User: The target is a DUF1642 domain-containing protein from Bacillales.

Target sequence: MKKKVLVKLNDLIGEIEIQIDETFTYINTQTGEIITLSREEMRAAEDEGPLENYPDWQRENIEKAIQIIEDENEVYLDFTLRNGFHEYEIIEEFIGTISDTEVRKELFGVIQGRGAFRRFKDGIREHEVETQWYEFKEKKLRELVIEWCEENGLAIEE

Starting minibinder: SDFFDRIPVTVDVTPDADIDAIVKAAKSLFSKNAKLLLKNNSIIGIKDGDDVLIIFLRPISEDDDQ

Structure prediction before any mutation:
């Protein structure tokens, strides 16, 4: 029976929260190491040029990027959940849990159309449900990460 | 803009920069509830609620590049 590799749950949640187009995140499926690289480091690795012009402290990341690019054995797994996170849907789900009907209707109203994020943030502050929102978001992200790890044969270290 | 405030910034650093001092200074801009999400030699991520600061560390240009 193959033993599953452990990955730190809170670290994967953090990778979702920092997701932008300039970051790339992989998991070493042999060790559970989470590797986050910049676009510059990925580009440097793709260029196949000499590395002596990079500072020593950046060269380690570029060498990891090269290993990931050259991987032919499925050692490194792309953390695809960071790209599949639908923030607007999570906001809608949260609003649906609010028991106060007038607050719920108002919040659904403010998230329609452009500027929804700002109006939602203002609304949860006004109605004093910010703590509930952050707790709901954390719980939802935890559930998504656990499910993704199970689908990809990884175990969770809490 | 995104549903979560992710703000990328680039900070020029020398090779001997104290990364822990940079993290401490950045956290002081947030509330006491700020959390460190990621720290490596190139990227620092800090969150406070839905606000996320992403710091890319860029080395100061070497004169051997000229």
């Amino acid at each position: 029976m193959k033993k599953k590799v452990l990955v730190k749950l809170n670290d994967l949640i953090g990778e979702i929260e920092i997701q932008i187009d300039e970051t790339f995140t992989y998991i070493n499926t042999q060790t559970g190491e989470i590797i986050t690289l910049s676009r510059e480091e990925m580009r440097a690795a793709e260029d196949e040029g000499p590395l002596e012009n990079y500072p020593d402290w950046q060269r380690e990341n570029i060498e990891k990027a090269i290993q990931i690019i050259e991987d032919e054995n499925e050692v490194y797994l792309d953390f695809t959940l960071r790209n599949g996170f639908h923030e607007y849907e999570i906001i809608e789900e949260f609003i649906g849990t609010i028991s106060d009907t007038e607050v719920r209707k108002e919040l659904f109203g403010v998230i329609q159309g452009r500027g929804a994020f700002r109006r939602f943030k203002d609304g949860i502050r006004e109605h004093e449900v910010e703590t509930q929102w952050y707790e709901f978001k954390e719980k939802k992200l935890r559930e998504l990460v656990i499910e993704w790890c199970e689908e990809n044969g990884l175990a969770i270290e809490e | 803009s995104d549903f979560f405030d992710r703000i990328p910034v680039t900070v020029d650093v020398t090779p001997d920069a104290d990364i822990d001092a940079i993290v401490k200074a950045a956290k002081s801009l947030f509330s006491k509830n700020a959390k460190l999400l990621l720290k490596n030699n190139s990227i620092i991520g800090i969150k406070d609620g839905d606000d996320v600061l992403i710091i890319f560390l860029r080395p100061i240009s070497e004169d051997d590049d000229q």

All structures and binding effects here are computed, not measured.

The binder's Ile43 rests on target Thr36, Leu37 and Ser38. Should I expect glutamine in its place to leave binding intact, or change it?

Expert: Change it, much for the worse, by prediction. No reliable complex emerges, perhaps because a polar amide replaces hydrophobic packing against this target strand. The starting design remains the parent, the design to beat.

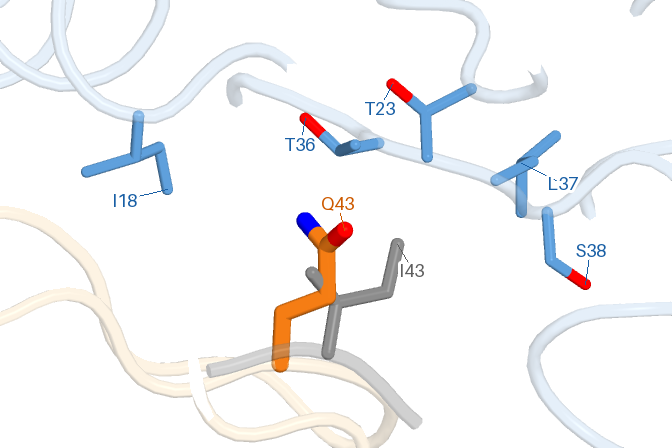
Glutamine in place of Ile43 near target Thr36, Leu37 and Ser38, with the old side chain gray, the new orange and target residues blue. The close-ups each come from a single predicted structure, whose polar contacts are dashed; the text counts only contacts that most of the models share.

User: Binder Asp65 has no lasting target contact. State whether glutamine there is favourable or unfavourable.

Expert: Neither; it looks neutral in the prediction. Glutamine also stays clear of the target, and the parent stands.

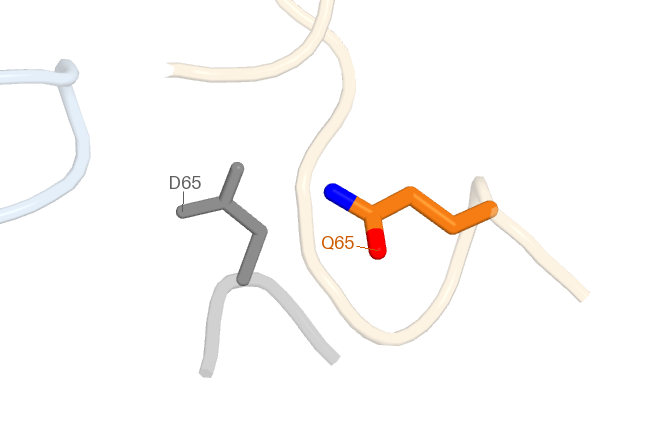
Glutamine in place of Asp65, old binder overlaid on the new pose, with no target residue nearby.

User: Binder Leu38 lies against target Ile18 and Thr36. What's tyrosine there likely to do to binding?

Expert: Likely diminish it. Tyrosine keeps those neighbours, reaches target Glu15 and hydrogen-bonds to Thr36's backbone, but binder Pro8 and Leu37 lose packing. The ring may displace its surroundings, and it is dropped.

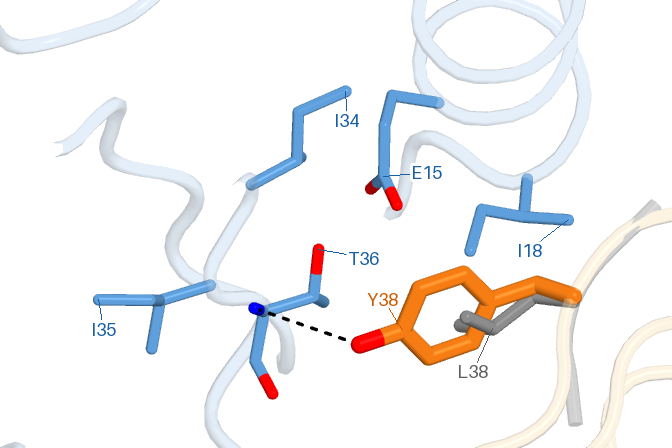
Tyrosine in place of Leu38, beside target Glu15, Ile18 and Thr36.

User: The next candidate has leucine in place of Phe3, alanine of Leu37, threonine of Ile43 and glutamate of Val52. The originals touch target residues including Ile91, Ile18, Thr36 and Ile18, respectively. Should I expect a change?

Expert: Yes, a large predicted loss, with no dependable pose. Several hydrophobic contacts probably weaken together, so no single mutation can be blamed. The parent stays.

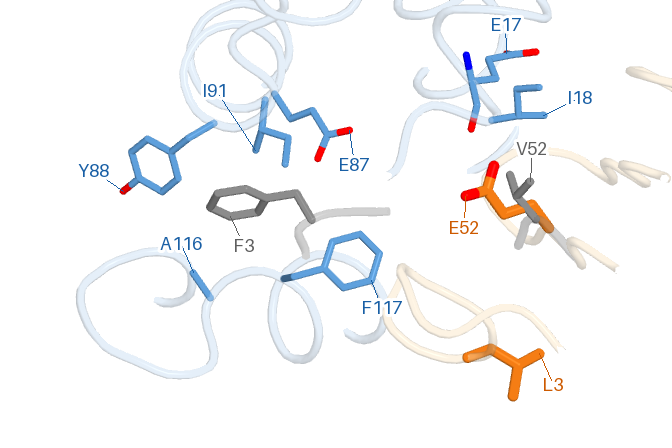
Leucine in place of Phe3 and glutamate of Val52, overlaid on the parent's pose near target Ile18, Glu87 and Ile91.

User: Take alanine in place of Arg6 and Asp51, leucine of Lys47 and arginine of Gly49. Arg6 bonds to the target's backbone and Glu87, Lys47 pairs with target Glu17, and the others only graze the surface. Favourable or unfavourable?

Expert: Strongly unfavourable in the prediction, and discarded. The binder finds no convincing placement; losing salt bridges and backbone bonds together may be why.

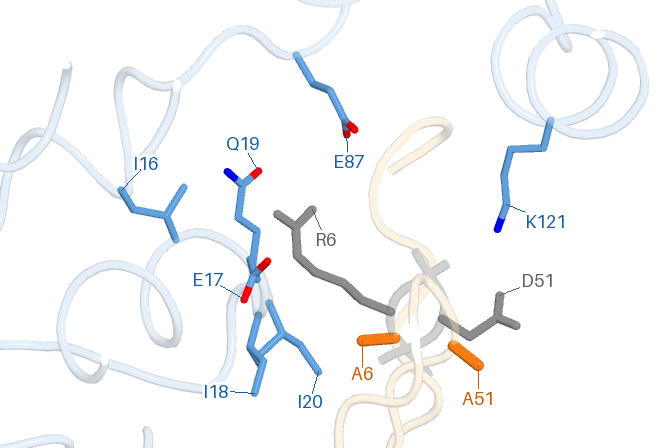
Alanine in place of Arg6 and Asp51, near target Glu17, Gln19, Glu87 and Lys121.

User: Binder Val52 sits on target Ile18. What's leucine there likely to do?

Expert: Likely diminish binding, so valine stays. Leucine still meets Ile18, and binder Lys39 gains a salt bridge to target Glu15, but binder Val13, Leu37 and Leu38 lose contacts. The longer side chain may shift the sheet.

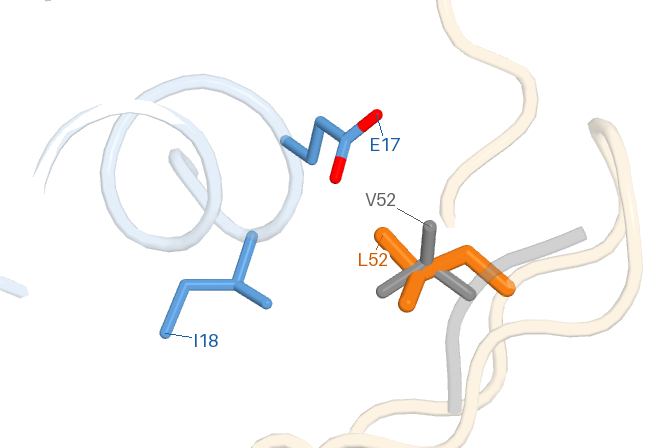
Leucine in place of Val52, beside target Glu17 and Ile18.

User: Binder Pro15 grazes target Trp57. Should I expect valine there to leave binding intact?

Expert: Yes, the prediction hardly moves. Valine touches target Pro55 instead, apparently an even trade at the rim. The parent is unchanged.

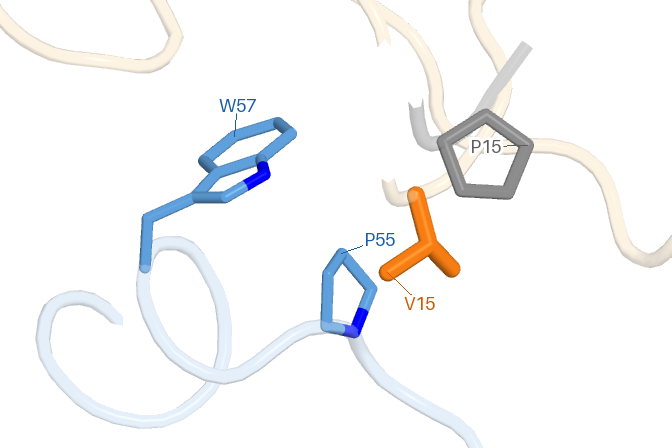
Valine in place of Pro15, near target Pro55 and Trp57.

User: Binder Arg6 hydrogen-bonds to the backbone of target Ile16, Glu17 and Gln19 and pairs with Glu87. State whether lysine there is favourable or unfavourable.

Expert: Neither; it is predicted neutral and not adopted. Lysine keeps only the Gln19 bond and packing on target Ile20, suggesting arginine's fuller network is dispensable.

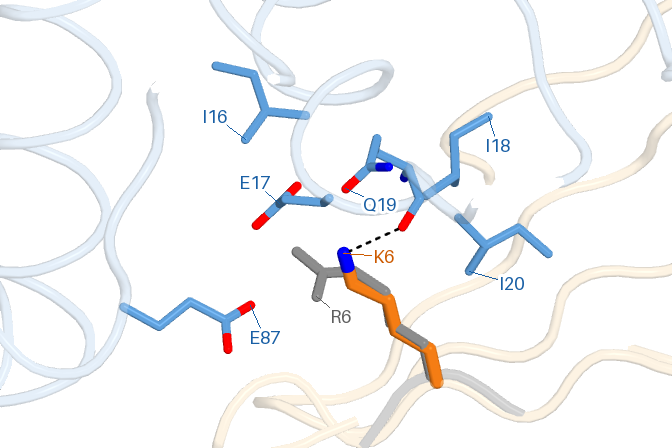
Lysine in place of Arg6, near target Gln19, Ile20 and Glu87.

User: Now isoleucine in place of Phe3, phenylalanine of Arg6, methionine of Leu38 and valine of Leu57. The originals touch target residues including Ile91, Gln19, Ile18 and Trp57, respectively. What's that likely to do?

Expert: Likely nothing, so the parent stands. Ile3 nestles among target Phe85, Ile91 and Trp133, Phe6 lies along target Glu17 to Ile20, and the others keep their partners. New packing may offset the lost polar bonds.

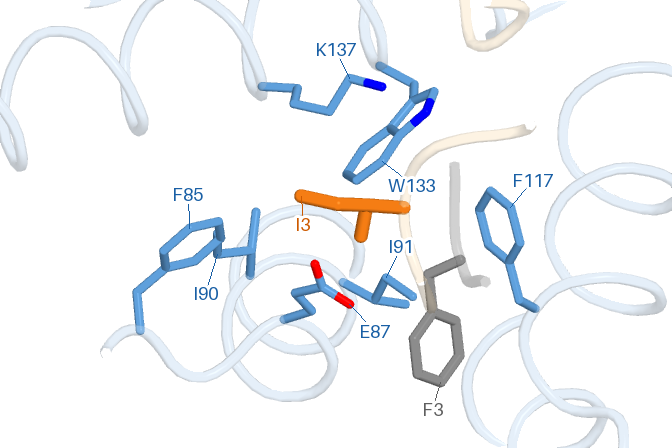
Isoleucine in place of Phe3, among target Phe85, Ile91 and Trp133.

User: Consider methionine in place of Arg6, leucine of Ile43, asparagine of Asp50 and proline of Val52. The originals engage target residues including Gln19, Thr36, Lys137 and Ile18, respectively. Should I expect a change?

Expert: Yes, much for the worse: no credible complex is predicted, and the candidate is dropped. Proline may break the strand and asparagine gives up a salt bridge, but neither is tested alone.

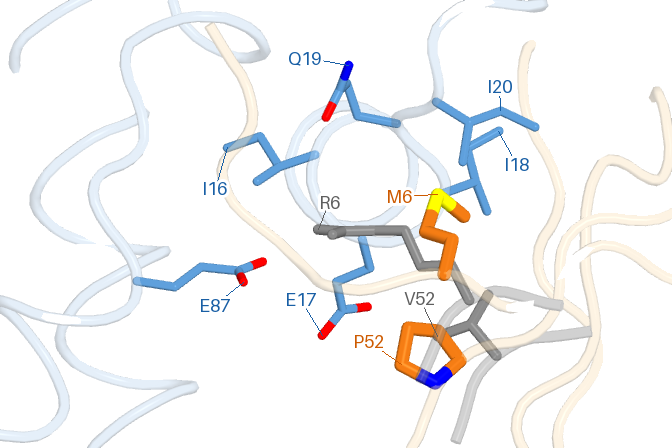
Methionine in place of Arg6 and proline of Val52, overlaid on the parent's pose near target Ile18, Gln19 and Glu87.

User: Binder Phe4 touches target Phe85, Glu87 and Lys137. Is tyrosine there favourable or unfavourable?

Expert: Favourable by prediction, and this becomes the parent. Tyrosine keeps Lys137 and hydrogen-bonds to target Glu17, while binder Asn41 gains a bond to target Asn61. The hydroxyl plausibly suits the ring's charged surroundings.

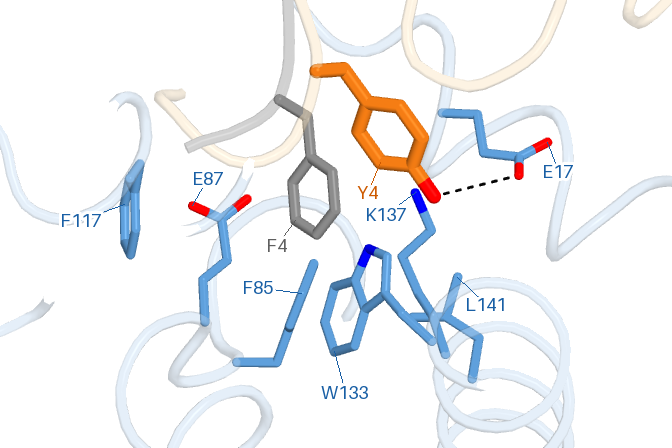
Tyrosine in place of Phe4, near target Glu17, Glu87 and Lys137.

User: What's lysine in place of Leu38, which touches target Ile18 and Thr36, likely to do?

Expert: Likely diminish binding, so the parent stays. Lysine keeps both and pairs with target Glu15, but binder Phe3 leaves target Ile91, and binder Asn40 and Asn41 lose hydrogen bonds. Those losses may outweigh the salt bridge here.

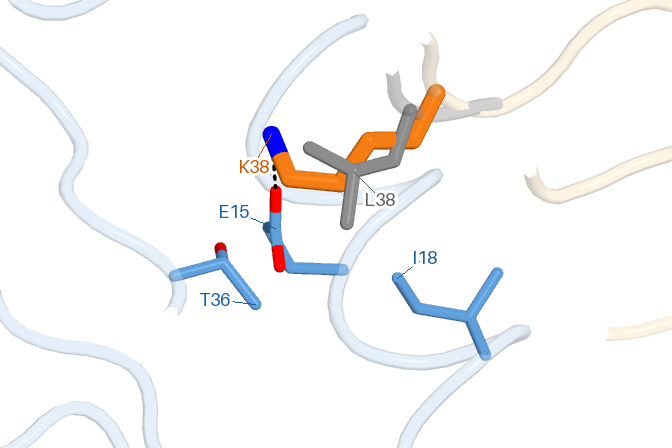
Lysine in place of Leu38, beside target Glu15, Ile18 and Thr36.

User: Binder Asp2 brushes target Glu87 and Phe117. Should I expect serine there to change binding?

Expert: Yes, for the better in the prediction, giving a new parent. Serine hydrogen-bonds to Glu87, and binder Phe3 shifts toward target Phe120 and Lys121. Removing a negative charge beside glutamate probably relieves repulsion.

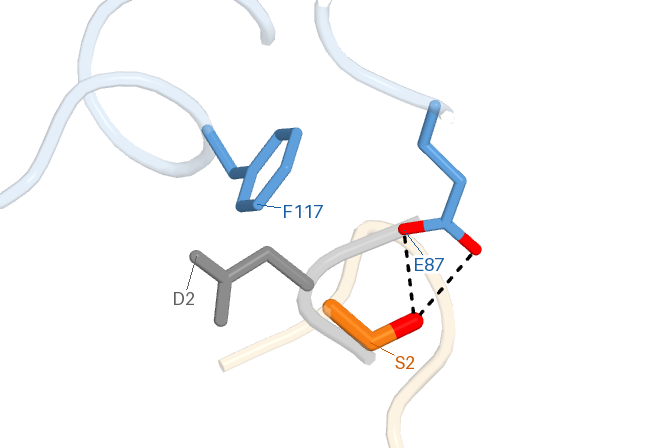
Serine in place of Asp2, near target Glu87 and Phe117.

User: Binder Gly49 makes no persistent contact. Is lysine there favourable or unfavourable?

Expert: Neither; it looks neutral in the prediction and is not kept. Lysine pairs with target Glu130 and touches Tyr134, but a salt bridge at the edge may be worth little.

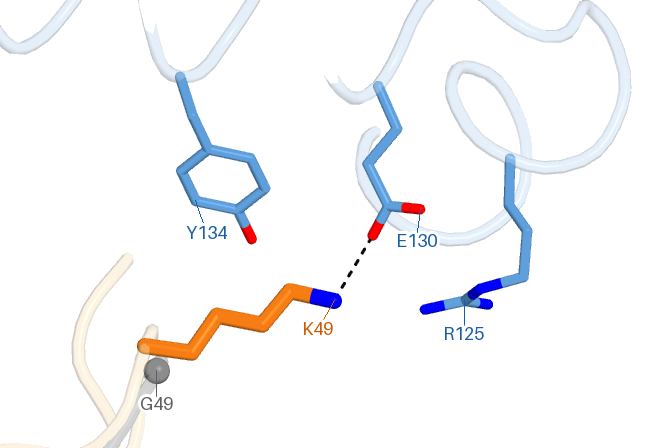
Lysine in place of Gly49, near target Arg125, Glu130 and Tyr134.

User: On this parent, what's glutamine in place of Ile43, against target Thr36, Leu37 and Ser38, likely to do?

Expert: Likely diminish binding sharply again, so isoleucine stays. Glutamine only skims the target, and binder Leu38 loses target Thr36. The site seems to need nonpolar packing that an amide cannot supply.

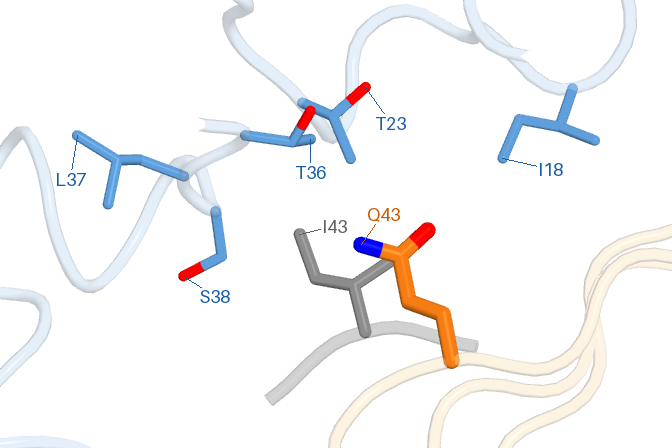
Glutamine in place of Ile43 on the newer parent, near target Ile18, Thr23 and Thr36.

User: Next come glutamate in place of Ser28, isoleucine of Leu37, lysine of Leu38 and alanine of Pro59. Ser28 has no stable contact, both leucines touch target Ile18, and Pro59 meets target Pro55, Trp57 and Gln58. Should I expect a change?

Expert: Yes, a predicted improvement, and all four are carried forward. Ile37 keeps target Ile18, Lys38 bonds to target Glu15 and Thr36, Ala59 retains only Pro55, and Glu28 stays clear. Lysine alone hurt an earlier parent, so its effect may depend on context; no mutation can take individual credit.

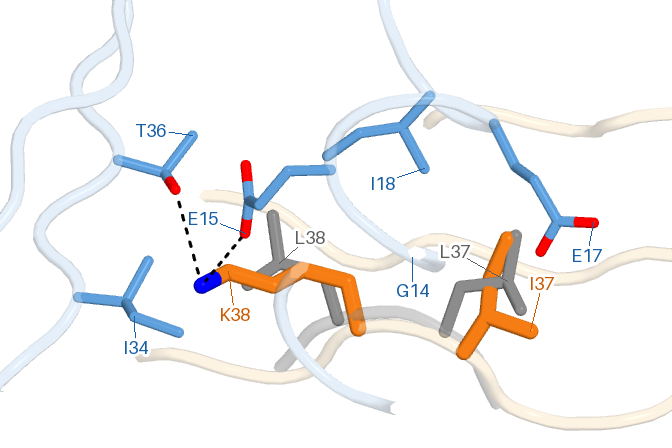
Lysine in place of Leu38 and isoleucine of Leu37, near target Glu15, Ile18 and Thr36.

User: Binder Phe3 now sits among target Glu87, Ile90, Ile91, Trp133 and Lys137. Is tyrosine there favourable or unfavourable?

Expert: Strongly unfavourable by prediction, so phenylalanine stays. Tyrosine retains only Glu87, and binder Ser2 and Tyr4 lose their hydrogen bonds. This largely hydrophobic pocket probably cannot accommodate a hydroxyl.

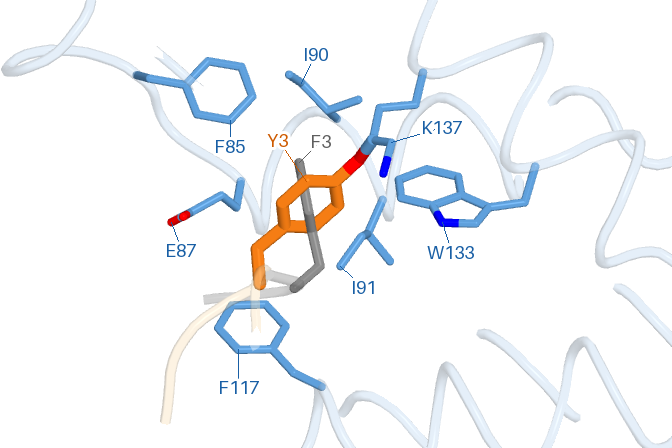
Tyrosine in place of Phe3, near target Glu87, Ile90, Ile91 and Trp133.

User: Binder Phe56 covers target Ile20, Glu22, Thr23 and Ser38. What's isoleucine there likely to do?

Expert: Likely nothing, and the parent stands. Isoleucine keeps only Ile20, while binder Ile43 picks up target Thr23, perhaps compensating.

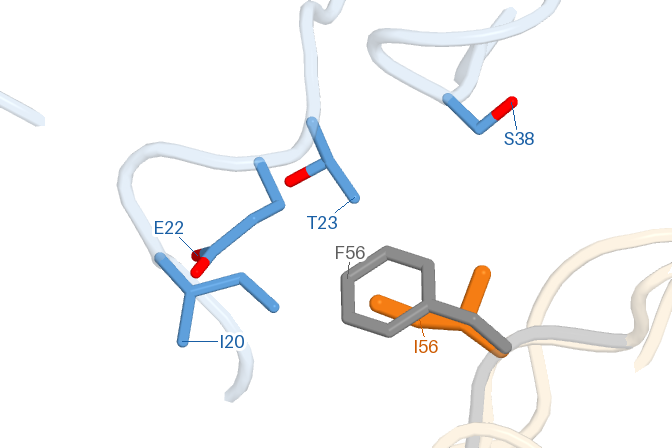
Isoleucine in place of Phe56, near target Ile20, Glu22, Thr23 and Ser38.

User: Which design is best overall, and what does this target want?

Expert: The current parent, carrying Ser2, Tyr4, Glu28, Ile37, Lys38 and Ala59, is predicted to bind far better than the start.

Its sequence: SSFYDRIPVTVDVTPDADIDAIVKAAKELFSKNAKLIKKNNSIIGIKDGDDVLIIFLRAISEDDDQ

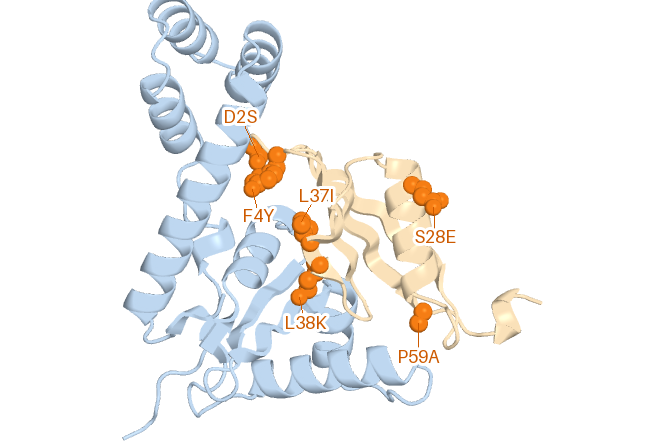
The final complex, target pale blue and binder pale orange, with changed side chains as orange spheres.

The predictions favor a hydrophobic side chain at binder position 3, in the pocket of target Ile90, Ile91 and Trp133. Around it they favor an uncharged hydrogen-bond donor at 2 for target Glu87 and tyrosine at 4 for target Glu17. Binder Ile37, Val52, Ile54 and Phe56 supply nonpolar cover for target Ile18 and Ile20. Binder Lys47 and Asp50 complement target Glu17 and Lys137, though neither is tested alone.

Positions 6, 15, 49, 56 and 65 tolerate substitution, while lysine at 38 appears to depend on context. The predictions disfavor tyrosine at 3 or 38, leucine at 52, glutamine at 43, and stripping several hydrophobic or charged contacts at once.